# Single-residue edits to a nanobody against a DUF2922 domain-containing protein

The target was a DUF2922 domain-containing protein from Bacillus thermotolerans.

Target sequence: MNTVLELYFISQLGEEEKMTVRNPKPDLTADEIKSVMEDMIAADIFVTPSGAIASPSRARYVKRTTQDVEF

Starting nanobody (VHH), numbered sequentially along the chain: QVQLQESGGGLVQAGGSLRLSCAASGIIFNKMINAWYRQTPGKQRERIAIIFSHDIIVYVDSVKGRFTISRDDAKNTMYLQMNSLIPEDTAVYYCNLAKLGSEPPLDFWGRGTQVTVSS

A model of the two together, with the target as the first chain:
């Protein structure tokens, strides 16, 4: 199964910007994820069209599943 | 005393591979943010790959799919596997350990290792 962790930030100009983490640990808590997002902001390495990432917005795990439909 | 020692740089032809290592003494990698940077002459140092807490790994777009950062906790060593090298990857590569949120913030650098990619 393919699971990703989507991290959404608010940029300096107020736009929501998404970053996708592949193969995340499956059971990160909200506090752990927020702490990492704060570290990503402090690292100051992410350039978006609307400026640097400035604050956490939201996060979610996204899991893709498929179900075959037999005719 | 914290010491970082980089190795694995050198001259390689385009399309080739190199593996850089950064060994640390006096500090434990898995308690730190681990990163690789590179710098070409006359330009600012660029962070290219980073391991955040909980093994969240991020790359800049120019190296995604070609470079892989990793850590061996048993050896207290960080690696950068570089595949499909192109001349644009020519730079001095630095390892970096940081712990944000400590007072004062901790930030340690290696001396750098030269990577040269020829066509």
């Amino acid at each position: 199964m393919n699971t990703v962790l989507e991290l959404y930030f608010i940029s300096q100009l107020g736009e929501e910007e998404k970053m996708t983490v592949r193969n995340p640990k499956p059971d990160l808590t909200a506090d752990e994820i927020k702490s990492v997002m704060e570290d990503m902001i402090a690292a100051d390495i992410f350039v978006t069209p609307s400026g640097a990432i400035a604050s956490p917005s939201r996060a979610r795990y996204v899991k893709r599943t498929t179900q075959d439909v037999e005719f | 005393q914290v010491q970082l020692q980089e190795s694995g740089g050198g001259l390689v032809q385009a399309g080739g591979s190199l593996r850089l290592s950064c060994a640390a003494s006096g500090i434990i990698f898995n308690k730190m943010i681990n990163a690789w940077y590179r710098q070409t002459p006359g330009k600012q140092r660029e962070r290219i790959a980073i391991i955040f807490s909980h093994d969240i790994i991020v790359y800049v777009d120019s190296v995604k799919g070609r470079f892989t950062i990793s850590r061996d906790d048993a050896k207290n060593t960080m690696y950068l596997q570089m595949n499909s090298l192109i001349p644009e990857d020519t730079a001095v590569y630095y390892c970096n350990l940081a712990k944000l949120g400590s007072e004062p913030p901790l930030d340690f650098w290696g001396r750098g290792t030269q990577v040269t990619v020829s066509s």

All structures were computed, and every effect on binding is a prediction drawn from them rather than a measurement.

## Round 1: Phe52Leu

The predicted interaction with the target suffered when CDR2 residue Phe52 became the smaller, non-aromatic leucine. Neither design had a reliable pose, so contacts could not explain the loss. The starting design remained the running best.

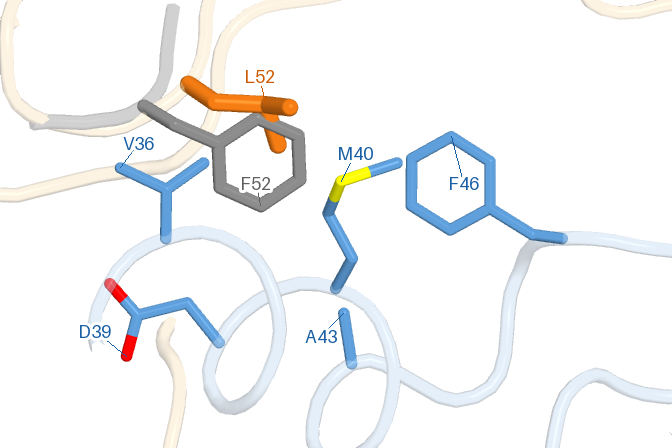
Phe52Leu with target Val36, Asp39, Met40, Ala43 and Phe46, showing the old side chain in gray, the new one in orange and target residues in blue. Here and below, any dashes link polar atoms that lie close in one sampled model; only those that persist from model to model count as bonds in the text.

## Round 2: Ser53Thr

Carrying Ser53Thr, the binder was predicted to attach about as firmly as before. This CDR2 edit kept the hydroxyl and added a methyl group, but the pose stayed uncertain, and serine was retained.

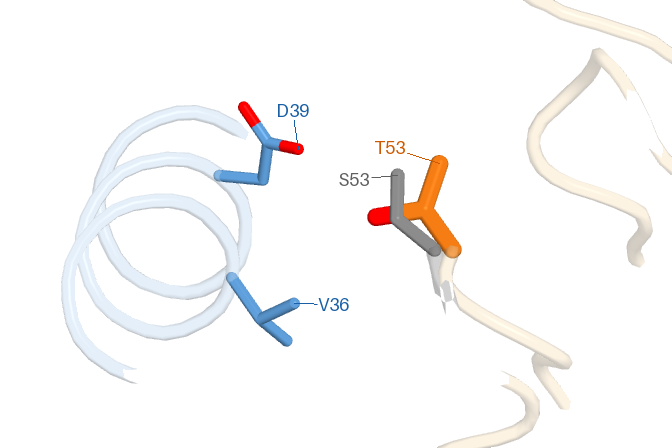
Ser53Thr with target Val36 and Asp39.

## Round 3: Ile57Thr

For the Ile57Thr variant, predicted affinity improved. A credible pose emerged, in which CDR2 residue Thr57 grazed Val21 and Arg22 on a target strand. Such light contact hardly explained the gain, though a smaller, more polar side chain may have suited the edge of the interface. This variant became the running best.

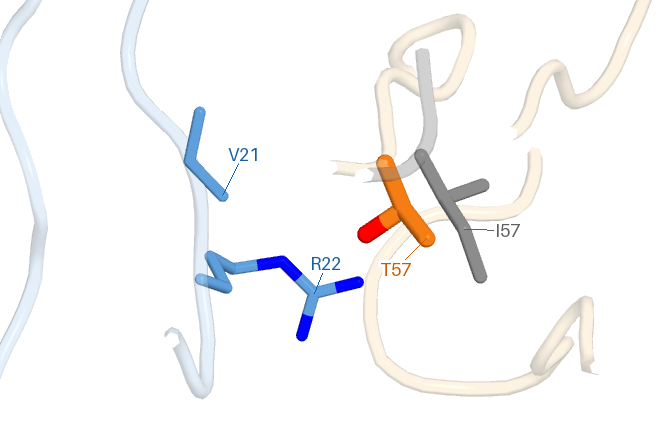
Ile57Thr with target Val21 and Arg22.

## Round 4: Thr57Tyr

For Thr57Tyr, computed binding was much lower. Threonine had brushed target Val21 and Arg22, whereas tyrosine left no dependable pose, perhaps because its ring was too bulky beside the strand. Thr57 stayed.

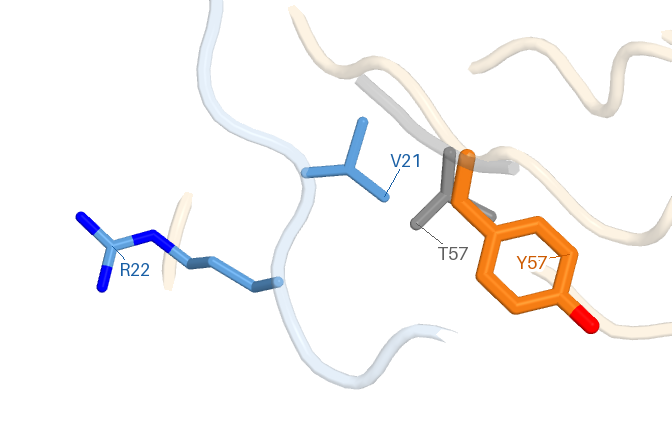
Thr57Tyr with target Val21 and Arg22.

## Round 5: Thr57Phe

Thr57Phe was predicted to compromise binding. The light contact with target Val21 and Arg22 again gave way to an uncertain pose. Phenylalanine lacks tyrosine's hydroxyl, so the ring itself seemed unwelcome, and the edit was dropped.

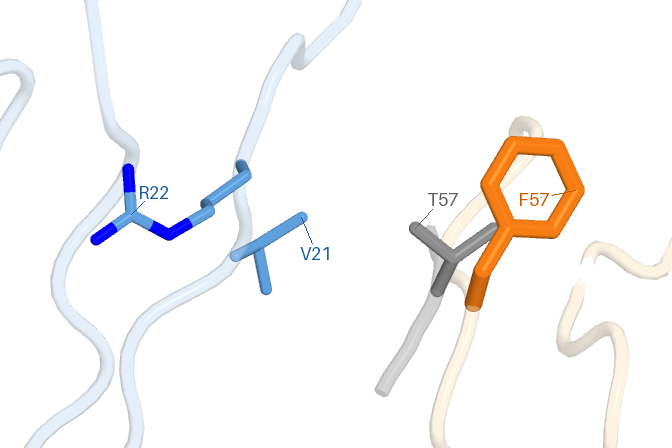
Thr57Phe with target Val21 and Arg22.

## Round 6: Val58Leu

The modeled interaction benefited from Val58Leu in CDR2. Valine had only skimmed target Met40 and Phe46, while leucine packed against Phe46. Its extra carbon probably supplied the reach needed to meet this aromatic loop residue. Leu58 joined Thr57 in the running best.

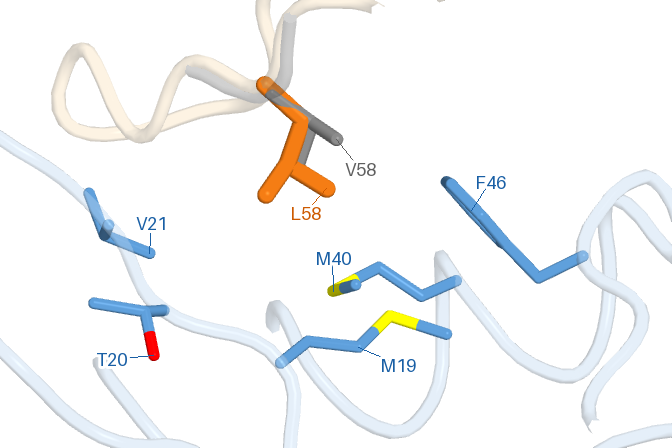
Val58Leu with target Met19, Thr20, Val21, Met40 and Phe46.

## Round 7: Leu100His

With Leu100His in CDR3, the binder was expected to hold the target with roughly equal firmness. Leucine had rested against Asp39, Ala42 and Ala43 of a target helix, and histidine kept only Ala43. The narrower contact carried no evident cost, suggesting a tolerant position. Leu100 was retained.

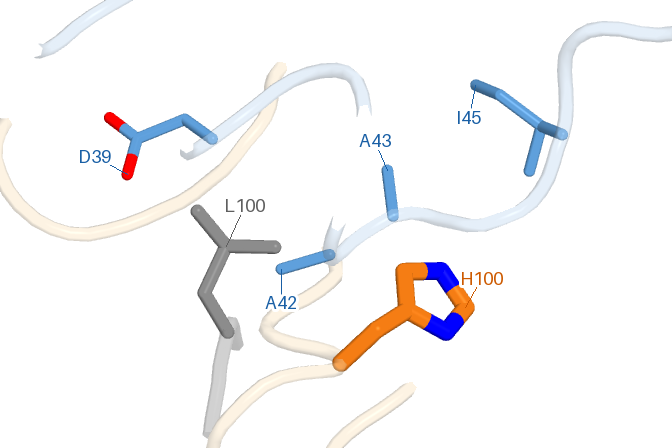
Leu100His with target Asp39, Ala42, Ala43 and Ile45.

## Round 8: Phe52Lys

For the Phe52Lys variant, predicted affinity declined sharply. In the running best, Phe52 lay against target Val36, Asp39, Met40 and Phe46, but with lysine no reliable pose was found. Although target Asp39 offered an opposite charge, this largely nonpolar patch probably could not compensate for burying an amine and losing the ring. The edit was discarded.

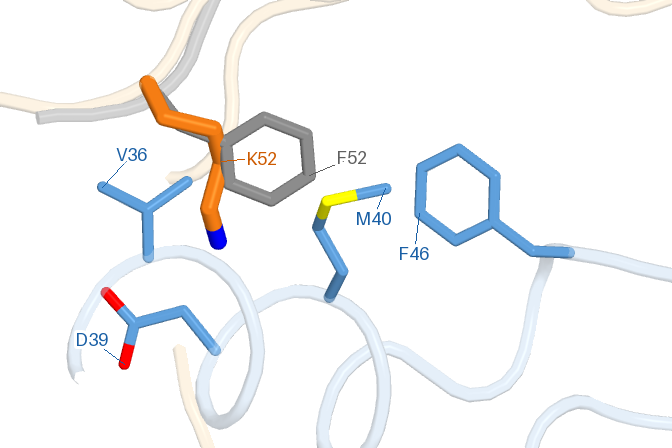
Phe52Lys with target Val36, Asp39, Met40 and Phe46.

## Round 9: His54Asp

For His54Asp in CDR2, modeled binding was far lower. Histidine had packed against target Leu28 and Glu32, and aspartate left the pose unresolved. The new carboxylate may have been repelled by Glu32 while offering Leu28 little surface to pack against. His54 was kept.

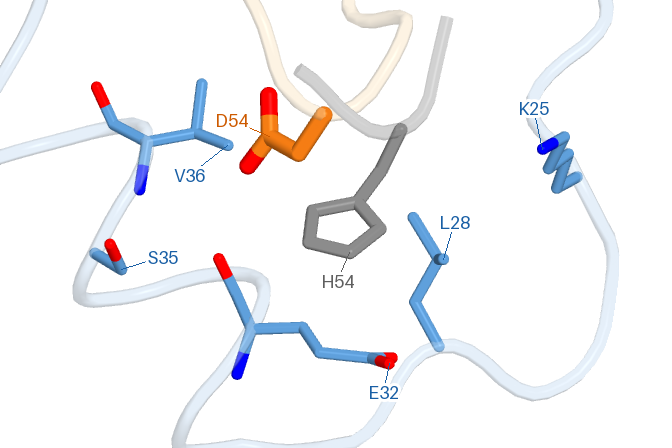
His54Asp, laid onto the earlier design's pose, with target Lys25, Leu28, Glu32, Ser35 and Val36.

## Round 10: Phe52Tyr

If Phe52Tyr were made, the models indicated, binding would probably be severely compromised. Phenylalanine's packing on target Val36, Asp39, Met40 and Phe46 gave way to an uncertain pose. The only addition was a hydroxyl, suggesting that the site lacked either room or a hydrogen-bond partner for it. Phe52 stayed.

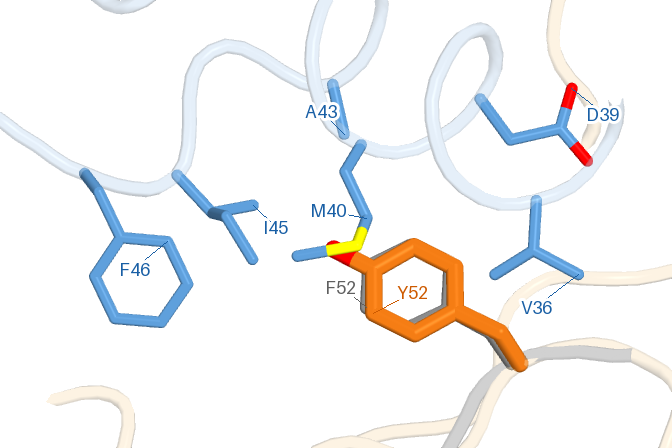
Phe52Tyr with target Val36, Asp39, Met40, Ala43, Ile45 and Phe46.

## Round 11: Tyr59Arg

The predicted interaction suffered greatly with Tyr59Arg in CDR2. Tyrosine had made no persistent contact with the target, yet the variant had no trustworthy pose, so lost contacts did not explain the result. Tyr59 may have supported the binder's own structure, and it was retained.

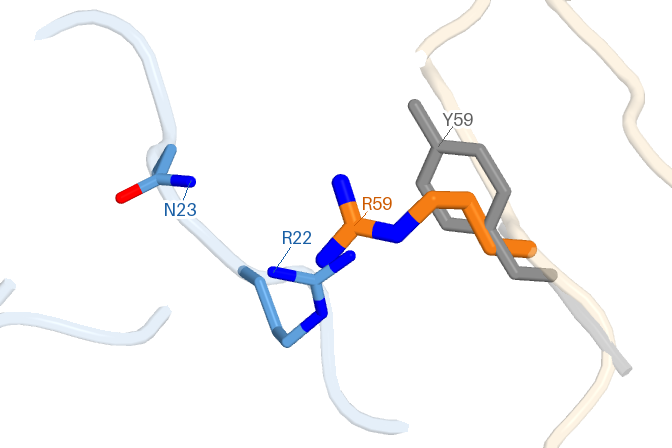
Tyr59Arg, laid onto the earlier design's pose, with target Arg22 and Asn23.

## Round 12: Ile56Glu

Carrying Ile56Glu in CDR2, the binder was predicted to attach much less firmly. Isoleucine had nestled among target Val21, Leu28 and Val36, a hydrophobic cluster drawn from strand, loop and helix. Glutamate yielded no reliable pose, plausibly because a carboxylate is costly to remove from water in such surroundings. The edit was rejected.

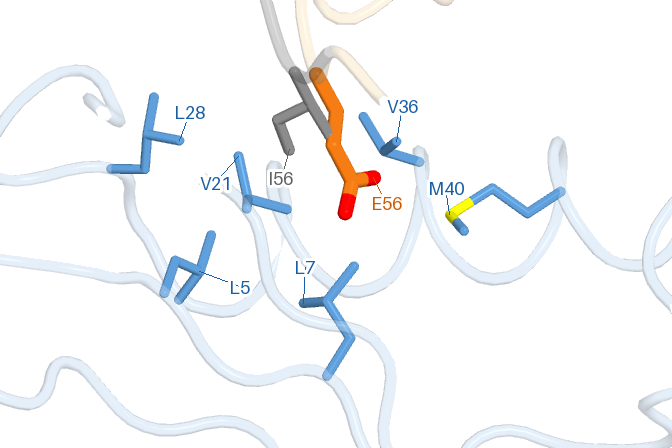
Ile56Glu, laid onto the earlier design's pose, with target Leu5, Leu7, Val21, Leu28, Val36 and Met40.

## Round 13: Thr57Tyr with Leu58 present

For Thr57Tyr, now made on the running best containing Leu58, computed affinity declined steeply. This time a pose was obtained, in which tyrosine grazed target Val21 but lost threonine's touch on Arg22, while binder His54 gained packing on target Val36. These small shifts did not account for so large a loss, but the ring had evidently added no packing of its own. Thr57 stayed.

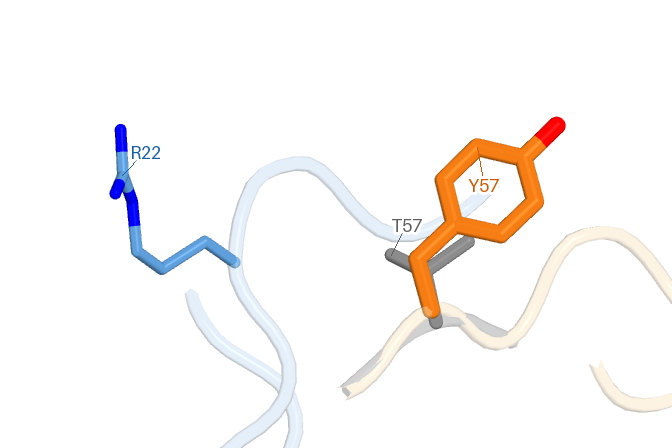
Thr57Tyr in the Leu58 background, with target Arg22.

## Round 14: Ile56Asp

For Ile56Asp, predicted binding was far lower. Isoleucine's packing on target Val21, Leu28 and Val36 was replaced by an uncertain pose. Both acidic side chains had now fared badly despite their different lengths, consistent with a site that needed nonpolar bulk. Ile56 was kept.

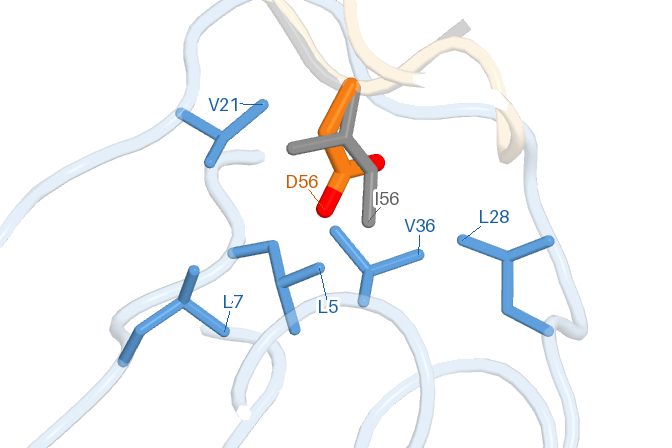
Ile56Asp, laid onto the earlier design's pose, with target Leu5, Leu7, Val21, Leu28 and Val36.

## Round 15: Pro105Lys

Pro105Lys in CDR3 was predicted to improve binding. Neither residue touched the target consistently, so direct contacts did not explain the gain. Removing proline may have freed the loop, or the positive charge may have complemented the acidic target from a distance. Lys105 was carried forward with Thr57 and Leu58.

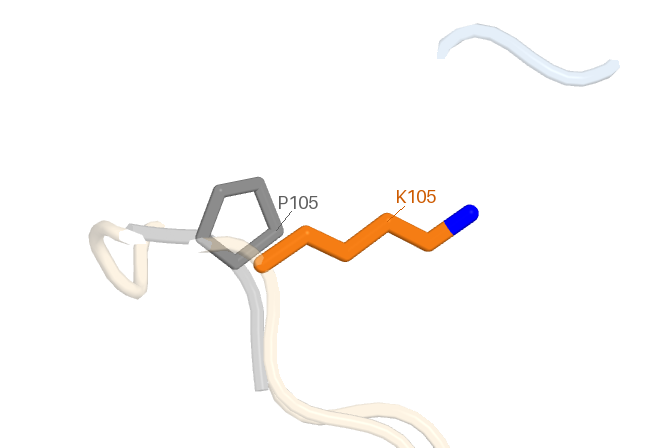
Pro105Lys, with no target residue close enough to be drawn.

## Round 16: Phe52Val

The modeled interaction suffered heavily with Phe52Val. Valine kept phenylalanine's contacts with target Val36 and Met40 but lost Asp39 and Phe46. Elsewhere, binder Ile50 gained packing on target Phe46, binder His54 met target Val36, and binder Ser53 formed a hydrogen bond to target Asp39. Meanwhile, binder Arg47 stopped packing on target Ile45, and binder Leu100 left target Ala42 and Ala43.

The interface seemed to have shifted around an underfilled site. Together with the leucine, lysine and tyrosine variants, this pointed to a need for a large, wholly nonpolar ring. Phe52 was retained.

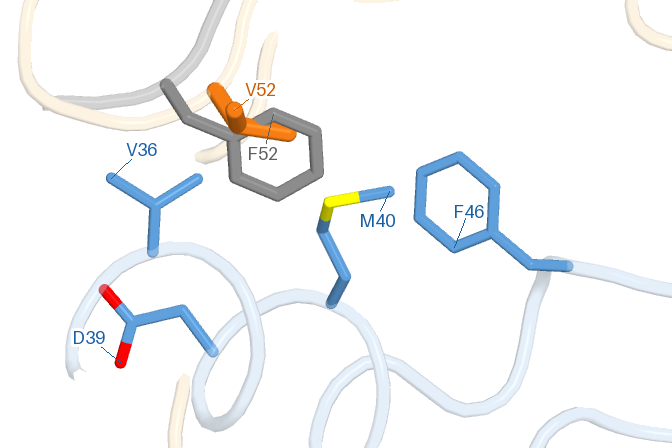
Phe52Val with target Val36, Asp39, Met40 and Phe46.

## Round 17: Ala98Leu

Carrying Ala98Leu in CDR3, the binder was expected to attach more firmly. Alanine had made no lasting contact, whereas leucine reached target Ala43. Binder Lys105 also gained a hydrogen bond to the backbone of target Ala42, while binder Phe52 lost its packing on target Asp39. The longer nonpolar side chain probably closed a gap and helped seat CDR3 against the end of the helix. Leu98 entered the running best.

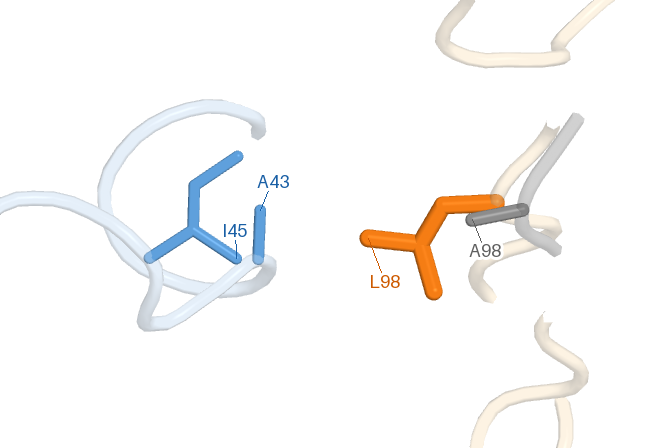
Ala98Leu with target Ala43 and Ile45.

## Round 18: Lys99Asp

For the Lys99Asp variant, predicted affinity held roughly steady. Neither side chain at this CDR3 position engaged the target consistently, which probably explained why reversing the charge mattered so little. Lys99 was kept.

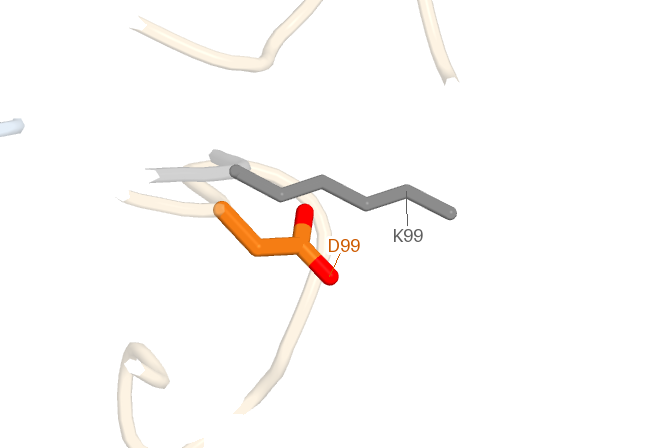
Lys99Asp, with no target residue close enough to be drawn.

## Round 19: Asp107His

For Asp107His in CDR3, computed binding was essentially steady. Neither aspartate nor histidine made sustained contact with the target, and the edit was not adopted.

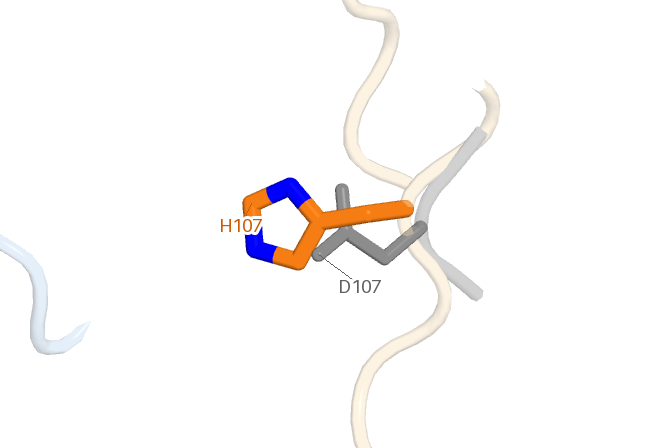
Asp107His, with no target residue close enough to be drawn.

## Final design and the target's preferences

The best design overall combined Ile57Thr, Val58Leu, Ala98Leu and Pro105Lys. It was predicted to bind far better than the starting nanobody, and its interface was modeled with confidence.

Final sequence: QVQLQESGGGLVQAGGSLRLSCAASGIIFNKMINAWYRQTPGKQRERIAIIFSHDITLYVDSVKGRFTISRDDAKNTMYLQMNSLIPEDTAVYYCNLLKLGSEPKLDFWGRGTQVTVSS

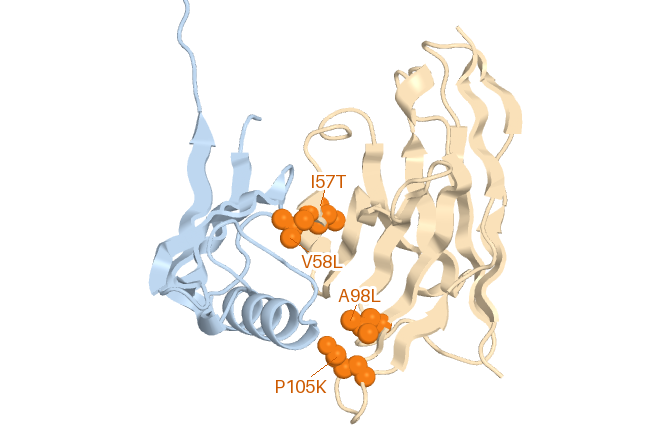
The final complex, with the target in pale blue, the binder in pale orange and the side chains that differ from the start as orange spheres.

The predictions favored a hydrophobic center supplied by CDR2. This comprised the ring of Phe52 on target Val36, Met40 and Phe46, the branched Ile56 among target Val21, Leu28 and Val36, and the longer Leu58 against target Met19 and Phe46. Beside them, binder His54 covered target Leu28 and Glu32, and small, polar threonine was the best residue tried at binder position 57.

In CDR3, the models favored Leu98 reaching target Ala43, and Lys105, which in the final complex hydrogen-bonded to the backbone of target Ala42 and Ala43. Binder Leu100 covered target Asp39, Ala42 and Ala43, although histidine served about as well. Binder positions 53, 99 and 107 each tolerated the one substitution tried.

Other contacts came from residues that were never edited, so their contributions were untested. Binder Asp55 formed a salt bridge with target Lys25. In the binder's framework, Arg47 packed on target Ile45 and hydrogen-bonded to its backbone, and Lys64 lay against target Arg22.

The predictions argued against shrinking binder Phe52 or making it polar, placing acidic residues at binder positions 54 or 56, putting aromatic rings at 57, and replacing binder Tyr59 with arginine. They favored keeping the nonpolar center intact and lengthening aliphatic side chains where these fell just short of the target.